# A nanobody at the Y70 loop and adjoining helix of RaiA

## The starting interface

The starting design was a 118-residue nanobody, modelled against a short loop and the adjoining helix of the ribosome-associated translation inhibitor RaiA from a candidate division TA06 bacterium. Nothing was assayed: all structures and all effects on binding were computed predictions.

Target sequence: MKNKLELTARHFDLTDNIRDFVEKKLTKFDKHNKYIINMRMVLEQENNRNHVELTIKTRDTIFSSKDEGYDLYISIDNVVDKMHSQLFKHRELFETRRKSS

Starting nanobody: QVQLVESGGGLVQAGGSLRLSCVVSGSISSKYAMGWYRQAPGKQRELVAAINVYGDTNYVDSVKGRFTISKDNAKKTVYLQMNSLKPEDTADYFCNLRSGGSHRLNVWGQGTQVTVSS

Predicted starting complex, target first:
């Protein structure tokens, strides 16, 4: 899963603490590894505001979630949880459409 | 069930000091961040100061060096110490609490008025 992550920080330097936190939160998606092509998370800090966007590209569609606020870690946690909910619903739909050939 | 109650507002002369308090009631099972916002009449609500889930603080430029946010976890209280107050600091001050995870919270207090006279 970690080798599928592109993590970008804009207007600040990524710390090991932030990277480790992101990677730990994204382990929620390990069970979807075969379905996921890549994940991209963009972190942006501007004048006491944090913007976080997570994009997950799958074989059939692209999912995105975003959050903003004064706590970067809360916003990371929020985009991951929103994404997990989206992917879980759509995974069930795609899994049930498999056919024997 | 999570509630925030602000106190400590009032009337103060320019150059004076006030300490705002925000008491958290109810149960929170996850780490949380807290912030102080202010809103002057006819203006948008703006962030003033914040303390993140790890205790790091952040301030808007106009209050740096004058205001200090702090958190007492045992009392479940966040404070805003406001020194060297200016008339432009006059506003209604609101406390905000955020938490992440499956029980995402975004809770606001009712506000406490700060009026700084020249």
């Amino acid at each position: 899963m970690k080798n599928k992550l592109e993590l970008t920080a804009r207007h600040f330097d990524l710390t090991d603490n932030i990277r480790d936190f992101v990677e730990k939160k994204l382990t929620k998606f390990d069970k979807h590894n075969k379905y996921i092509i890549n994940m991209r998370m963009v972190l942006e800090q501007e004048n006491n505001r944090n913007h976080v966007e997570l994009t997950i590209k799958t074989r059939d569609t692209i999912f995105s979630s975003k959050d903003e606020g004064y706590d970067l870690y809360i916003s990371i946690d929020n985009v991951v949880d929103k994404m997990h909910s989206q992917l879980f619903k759509h995974r069930e739909l795609f899994e049930t459409r498999r056919k024997s050939s | 069930q999570v509630q925030l109650v602000e106190s400590g507002g009032g009337l103060v002369q320019a150059g004076g000091s006030l300490r705002l308090s925000c008491v958290v009631s109810g149960s929170i099972s996850s780490k949380y961040a807290m912030g102080w916002y202010r809103q002057a009449p006819g203006k948008q609500r703006e962030l003033v100061a914040a303390i993140n889930v790890y205790g790091d603080t952040n301030y808007v430029d106009s209050v740096k060096g004058r205001f200090t946010i702090s958190k007492d976890n045992a009392k479940k209280t966040v404070y805003l110490q406001m020194n060297s107050l200016k008339p432009e600091d006059t506003a209604d001050y609101f406390c905000n609490l955020r938490s992440g995870g499956s029980h995402r919270l975004n809770v606001w207090g009712q506000g406490t008025q700060v009026t700084v006279s020249s």

Residues are numbered sequentially along each chain, without an antibody numbering scheme. Target Y70 lay among nanobody residues A33, Y37, L47, A50, N96 and R98, with hydrogen bonds to G35 and N96. Its surroundings thus came from the framework and all three complementarity-determining regions (CDRs). CDR2 also met target N48, D71, Y73 and I74. In CDR3, R98 formed a salt bridge with target D67, and the rest of the loop reached D77, N78 and D81 on the target helix.

A script chose the mutations. Each mutant was built from, and compared with, the running best, initially the starting design.

## The target helix and nearby loops

The first mutant combined Y54L, G100D and G101T. Nanobody Y54 had rested against target Y73, G100 had grazed I74, D77 and N78, and G101 had made backbone hydrogen bonds to D77 and D81. In the prediction, the combination appeared highly detrimental to binding and was dropped. The mutant could not be placed reliably on the target, leaving its contacts unknown. An aspartate so near target D77 may have been repelled.

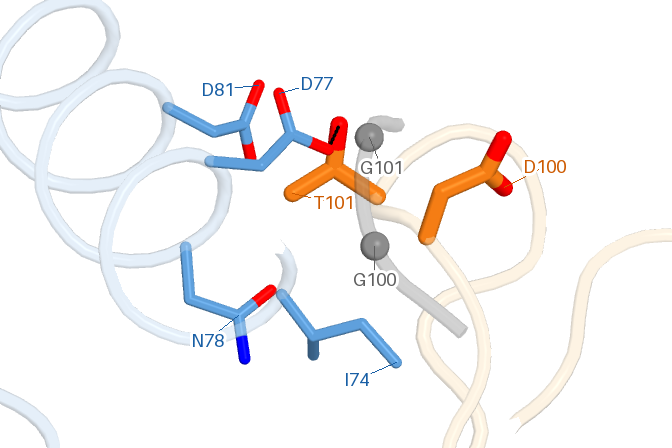
G101T and G100D beside target I74, D77, N78 and D81, with old side chains in gray, new ones in orange and target residues in blue. Only one of the repeated predictions is pictured each time, with dashes for its possible hydrogen bonds; the text counts only contacts that most of the models share.

Next came A33Q and R104L. The alanine had touched target Y70 and D71, and the arginine had lain against N78. The computed verdict was strongly detrimental, and the starting design stayed. No dependable complex emerged. Glutamine may have been too long for the space beside Y70, while leucine removed a positive charge near an acidic stretch of the target helix.

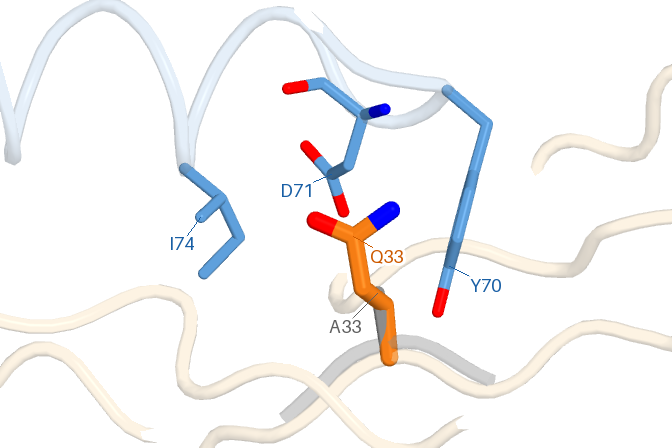
A33Q overlaid on the earlier design's pose, with target Y70, D71 and I74.

N58D was paired with G100D, altering an asparagine that hydrogen-bonded to target N48 and the glycine that skimmed the helix. In this mutant, predicted binding was far weaker than in the running best, and neither mutation was kept. Its position on the target was uncertain. Both mutations added negative charge, plausibly a poor match for a site already rich in carboxylates.

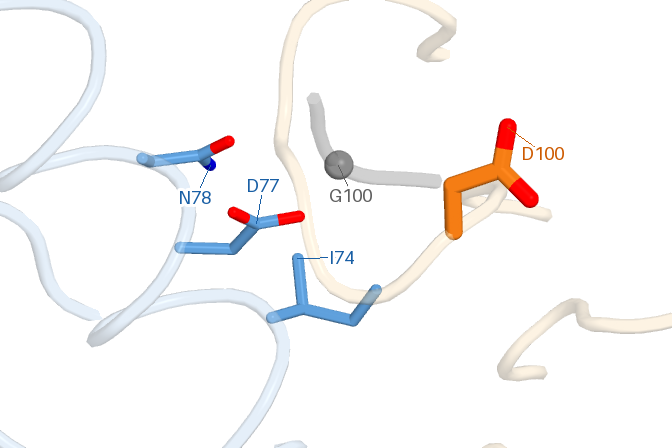
G100D overlaid on the earlier design's pose, with target I74, D77 and N78.

K31Y, A33W and V53Y introduced aromatic rings into CDR1 and CDR2. Nanobody K31 had lacked a stable partner, A33 had adjoined target Y70 and D71, and V53 had touched D71 and I74, with a backbone hydrogen bond to D71. Placed in the running best, the set shifted modelled binding very unfavorably and was discarded. No reliable arrangement was found, perhaps because large rings at positions 33 and 53 crowded the target loop.

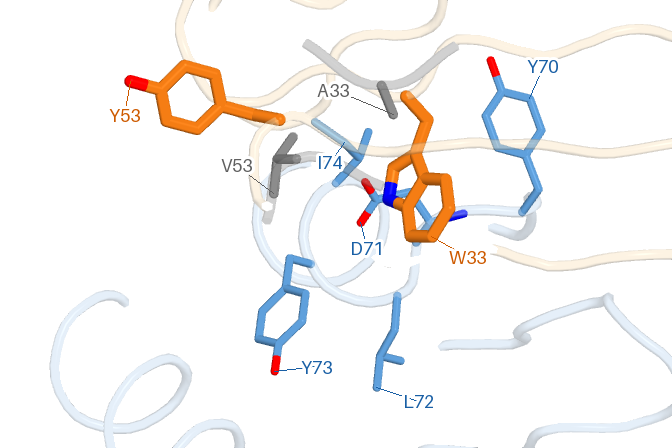
A33W and V53Y overlaid on the earlier design's pose, with target residues Y70 through I74.

Another mutant joined V53Y to L97W, replacing the valine beside target D71 and I74 and a leucine in marginal contact with Y70. The pair appeared severely detrimental to predicted binding and was not retained. The complex was again poorly defined. The recurrence of V53Y suggested limited room at that position, although the tryptophan could also have been responsible.

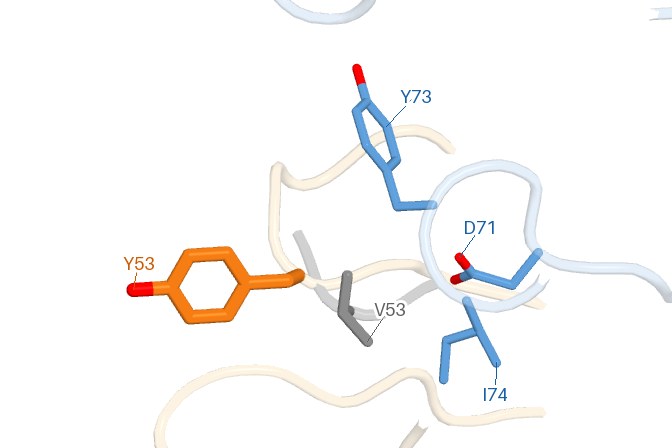
V53Y with target D71, Y73 and I74.

N96P and R104Y changed both ends of CDR3. Nanobody N96 had met target Y70 through close contact and both backbone and side-chain hydrogen bonds, while R104 had touched N78. Once modelled, the mutant was judged strongly detrimental, leaving the running best unchanged. It had no trustworthy placement. Proline lacks both a backbone NH and a polar side chain, so it may have undone the bonds to Y70, while tyrosine removed the charge at position 104.

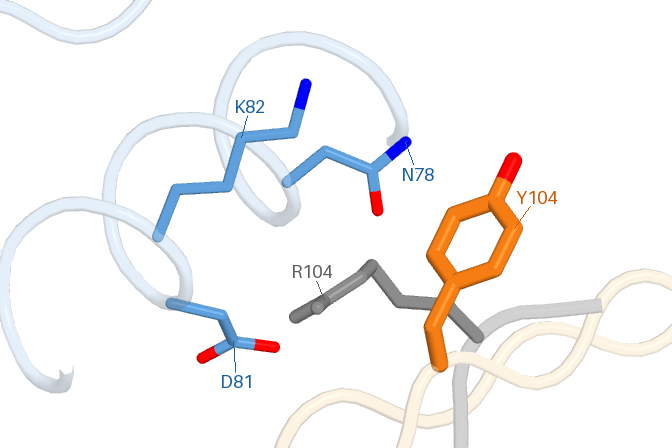
R104Y with target N78, D81 and K82.

K31F, Y54N and G101T were then introduced together. The lysine had made no lasting contact, the tyrosine had leaned on target Y73, and the glycine had formed backbone hydrogen bonds with D77 and D81. In this mutant, predicted binding was stronger than in the running best, and all three mutations were carried forward.

Nanobody F31 now nestled against target F21, Y73, I74 and D77. N54 only brushed Y73, and T101 kept the backbone bond to D77 but not to D81. Elsewhere, nanobody R104 gained contact with target K82, and N58 lost its contacts with target N48. Covering a largely hydrophobic patch with a phenyl ring was the likeliest source of the gain, though no mutant isolated it. G101T, also present in the first mutant, was evidently tolerable in this company.

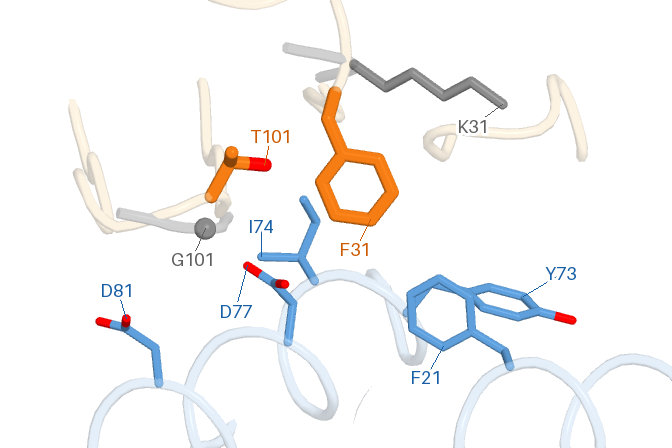
K31F and G101T with target F21, Y73, I74, D77 and D81.

## The F21 patch and the CDR3 edge

F31I and S99I replaced the ring lying against target F21, Y73, I74 and D77, and a serine that lightly touched I74 and N78. Introduced into the running best, they moved predicted binding sharply for the worse and were dropped. The new contacts could not be established. Isoleucine is hydrophobic but may not have spanned the patch as phenylalanine did, and its branched side chain could have crowded position 99.

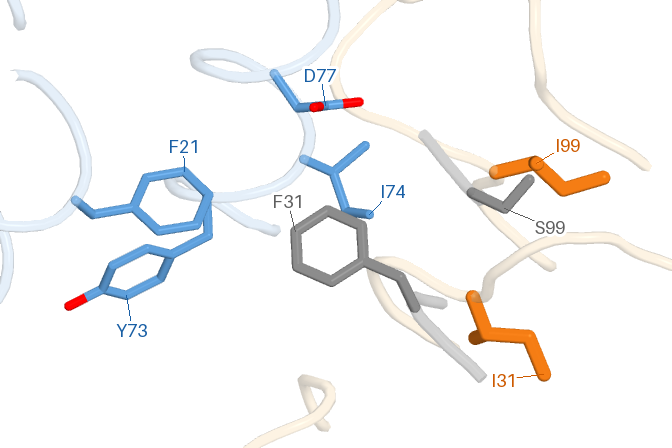
F31I and S99I overlaid on the earlier design's pose, with target F21, Y73, I74 and D77.

S30G and T101R altered a serine without a consistent target contact and the threonine whose backbone bonded to target D77. The pair appeared detrimental to modelled binding and was set aside. R101 preserved the backbone bond but gained no salt bridge with D77. Meanwhile, nanobody F31 lost contact with target F21 and Y73, and R104 with target K82. A more flexible glycine may have loosened the neighbouring ring, or the arginine may have shifted CDR3.

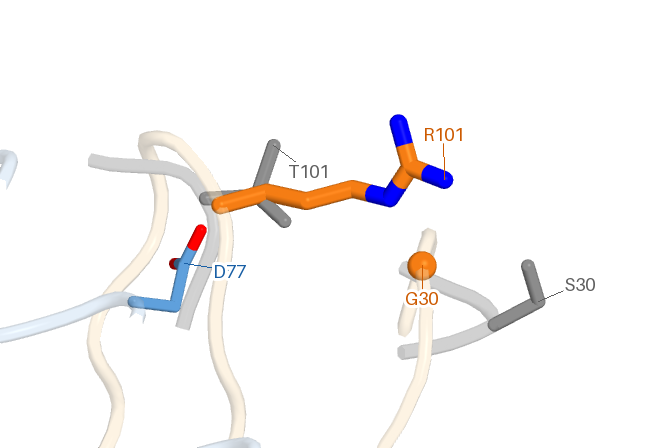
T101R and S30G with target D77.

N52F and G100M enlarged the asparagine that lay against target D71 and the glycine that grazed I74, D77 and N78. The predicted verdict was strongly detrimental, so the running best stood. No credible binding geometry was obtained. A phenyl ring would offer little to the D71 carboxylate, and position 100 may have had little room for a side chain, which would also fit both G100D mutants.

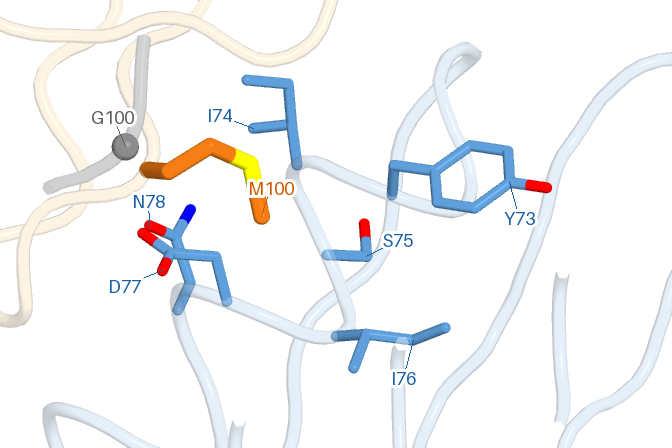
G100M overlaid on the earlier design's pose, with target residues Y73 through N78.

## Around target Y70 and D71

Y59Q and L97W changed residues that, in the running best, made only glancing contact with target N48 and Y70, respectively. In this mutant, computed binding was weaker than in the running best, and both mutations were discarded. Q59 and W97 made the same faint contacts as their predecessors, so the contacts did not explain the loss.

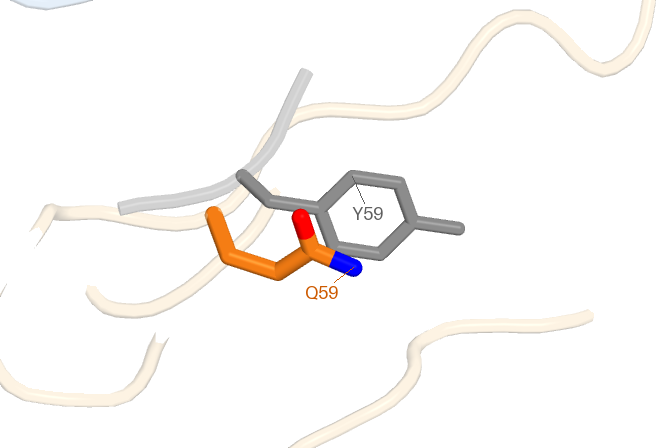
Y59Q, with no target residue close enough to be drawn.

G35P was combined with S102N. The glycine had made a backbone hydrogen bond to target Y70, whereas the serine by now had no stable partner. Added to the running best, the pair caused a large unfavorable shift in predicted binding and was not kept. The nanobody could not be positioned with confidence. Proline seemed the likelier cause, since it restricts the backbone and cannot donate a hydrogen bond.

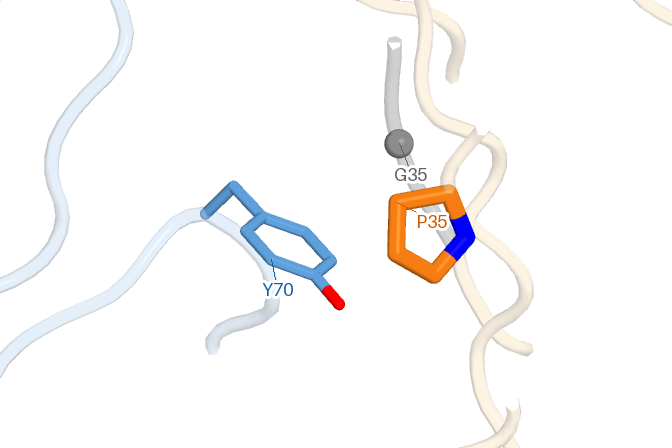
G35P with target Y70.

V53S and H103R followed. In the running best, the valine had touched target D71, Y73 and I74 and made a backbone bond to D71, while the histidine had no persistent contact. The pair appeared beneficial to predicted binding, and this mutant became the running best. S53 lost contact with Y73 but kept I74 and the backbone bond, and its hydroxyl added a hydrogen bond to D71. That bond plausibly explained the gain. R103 found no steady partner, although its charge might have complemented the acidic surface from a distance.

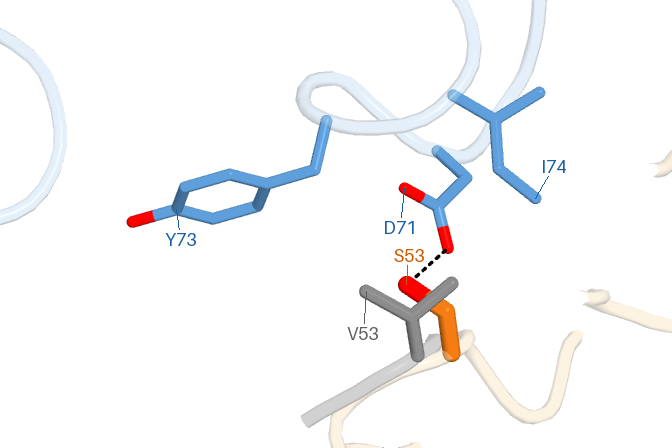
V53S with target D71, Y73 and I74.

G35Y and S99M replaced the glycine bonded to target Y70 and the serine at the fringe of I74 and N78. The modelled verdict was strongly detrimental, and neither was adopted. The bound arrangement remained unresolved. Together with the G35P mutant, this suggested that glycine left necessary room for Y70. However, both mutants that enlarged position 99 had also fared badly.

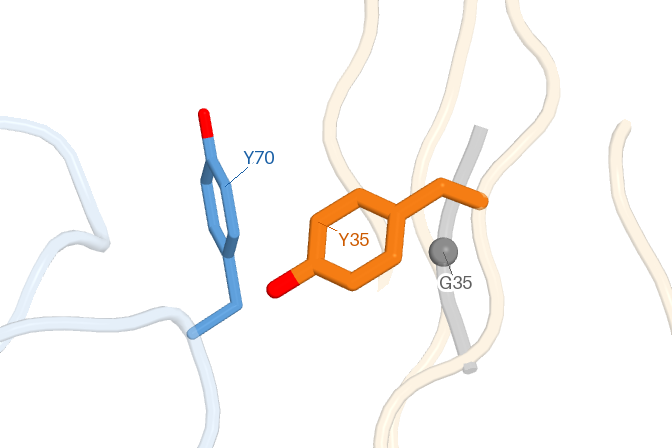
G35Y with target Y70.

S53V and G55D restored valine in place of the serine bonded to target D71 and changed a glycine with no regular contact. Here the predicted association was weaker than in the running best, so S53 and G55 stayed. V53 regained its contact with Y73 and kept the backbone bond to D71, but the side-chain bond was gone. Because R103 was still present, the result supported a role for the serine hydroxyl, although the added negative charge at position 55 could have contributed.

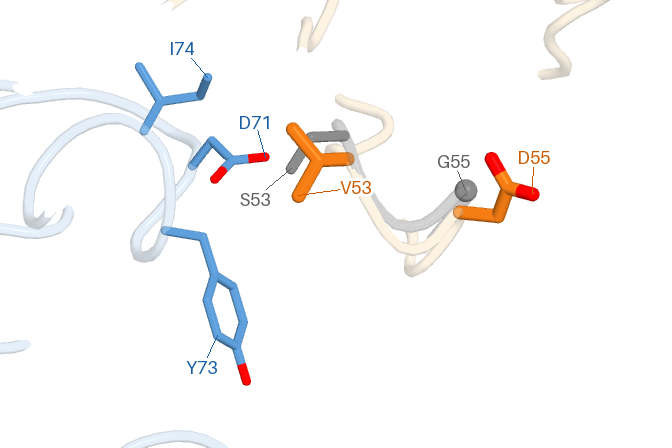
S53V and G55D with target D71, Y73 and I74.

A33S was paired with D56T. The alanine had touched target Y70 and D71 and, in the running best, made a backbone hydrogen bond to Y70; the aspartate had no sustained contact. Placed in the running best, the pair shifted predicted binding favorably and was carried forward. S33 retained the backbone bond, gave up close packing with Y70 and gained a hydrogen bond to D71. A small hydroxyl probably suited a space too tight for glutamine or tryptophan. T56 also lacked a steady partner, but removing a negative charge may have helped.

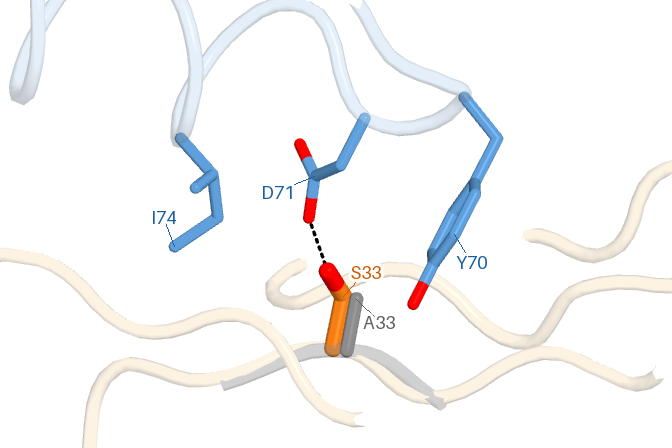
A33S with target Y70, D71 and I74.

## The interface as a whole

The best design carried K31F, A33S, V53S, Y54N, D56T, G101T and H103R. Its predicted binding was far better than that of the starting design, and its interface was modelled with moderate confidence.

Final nanobody: QVQLVESGGGLVQAGGSLRLSCVVSGSISSFYSMGWYRQAPGKQRELVAAINSNGTTNYVDSVKGRFTISKDNAKKTVYLQMNSLKPEDTADYFCNLRSGTSRRLNVWGQGTQVTVSS

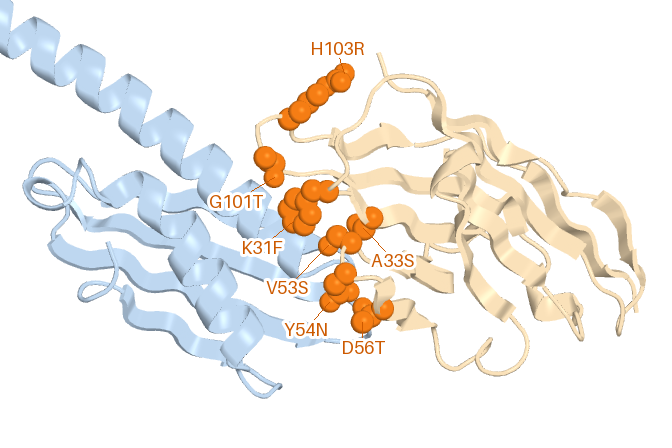
The final complex, with the target in pale blue, the nanobody in pale orange and side chains that differ from the start as orange spheres.

The predictions favored a binder that enclosed target Y70, offered hydrogen bonds to D71 and covered the patch formed by F21, Y73 and I74. On the nanobody, this meant G35 and N96 bonding to Y70, with Y37, L47 and A50 as a largely nonpolar lining. It also meant small hydroxyl-bearing residues at positions 33 and 53, alongside N52, and a phenyl ring at position 31. In CDR3, R98 and R104 formed salt bridges with target D67 and D81, respectively, while S99 and T101 made backbone bonds to target N78 and D77.

The predictions disfavored mutants with bulky residues at nanobody positions 33, 35, 52, 53, 97, 99 or 100, proline at 35 or 96, added aspartates in CDR2 or CDR3, or the loss of F31 or R104. These preferences remained inferences, because mutations always came in groups and nanobody Y37, L47, A50 and R98 were never varied. Within those limits, the models favored small residues around the target loop, an aromatic ring on the hydrophobic patch and arginines facing the flanking carboxylates.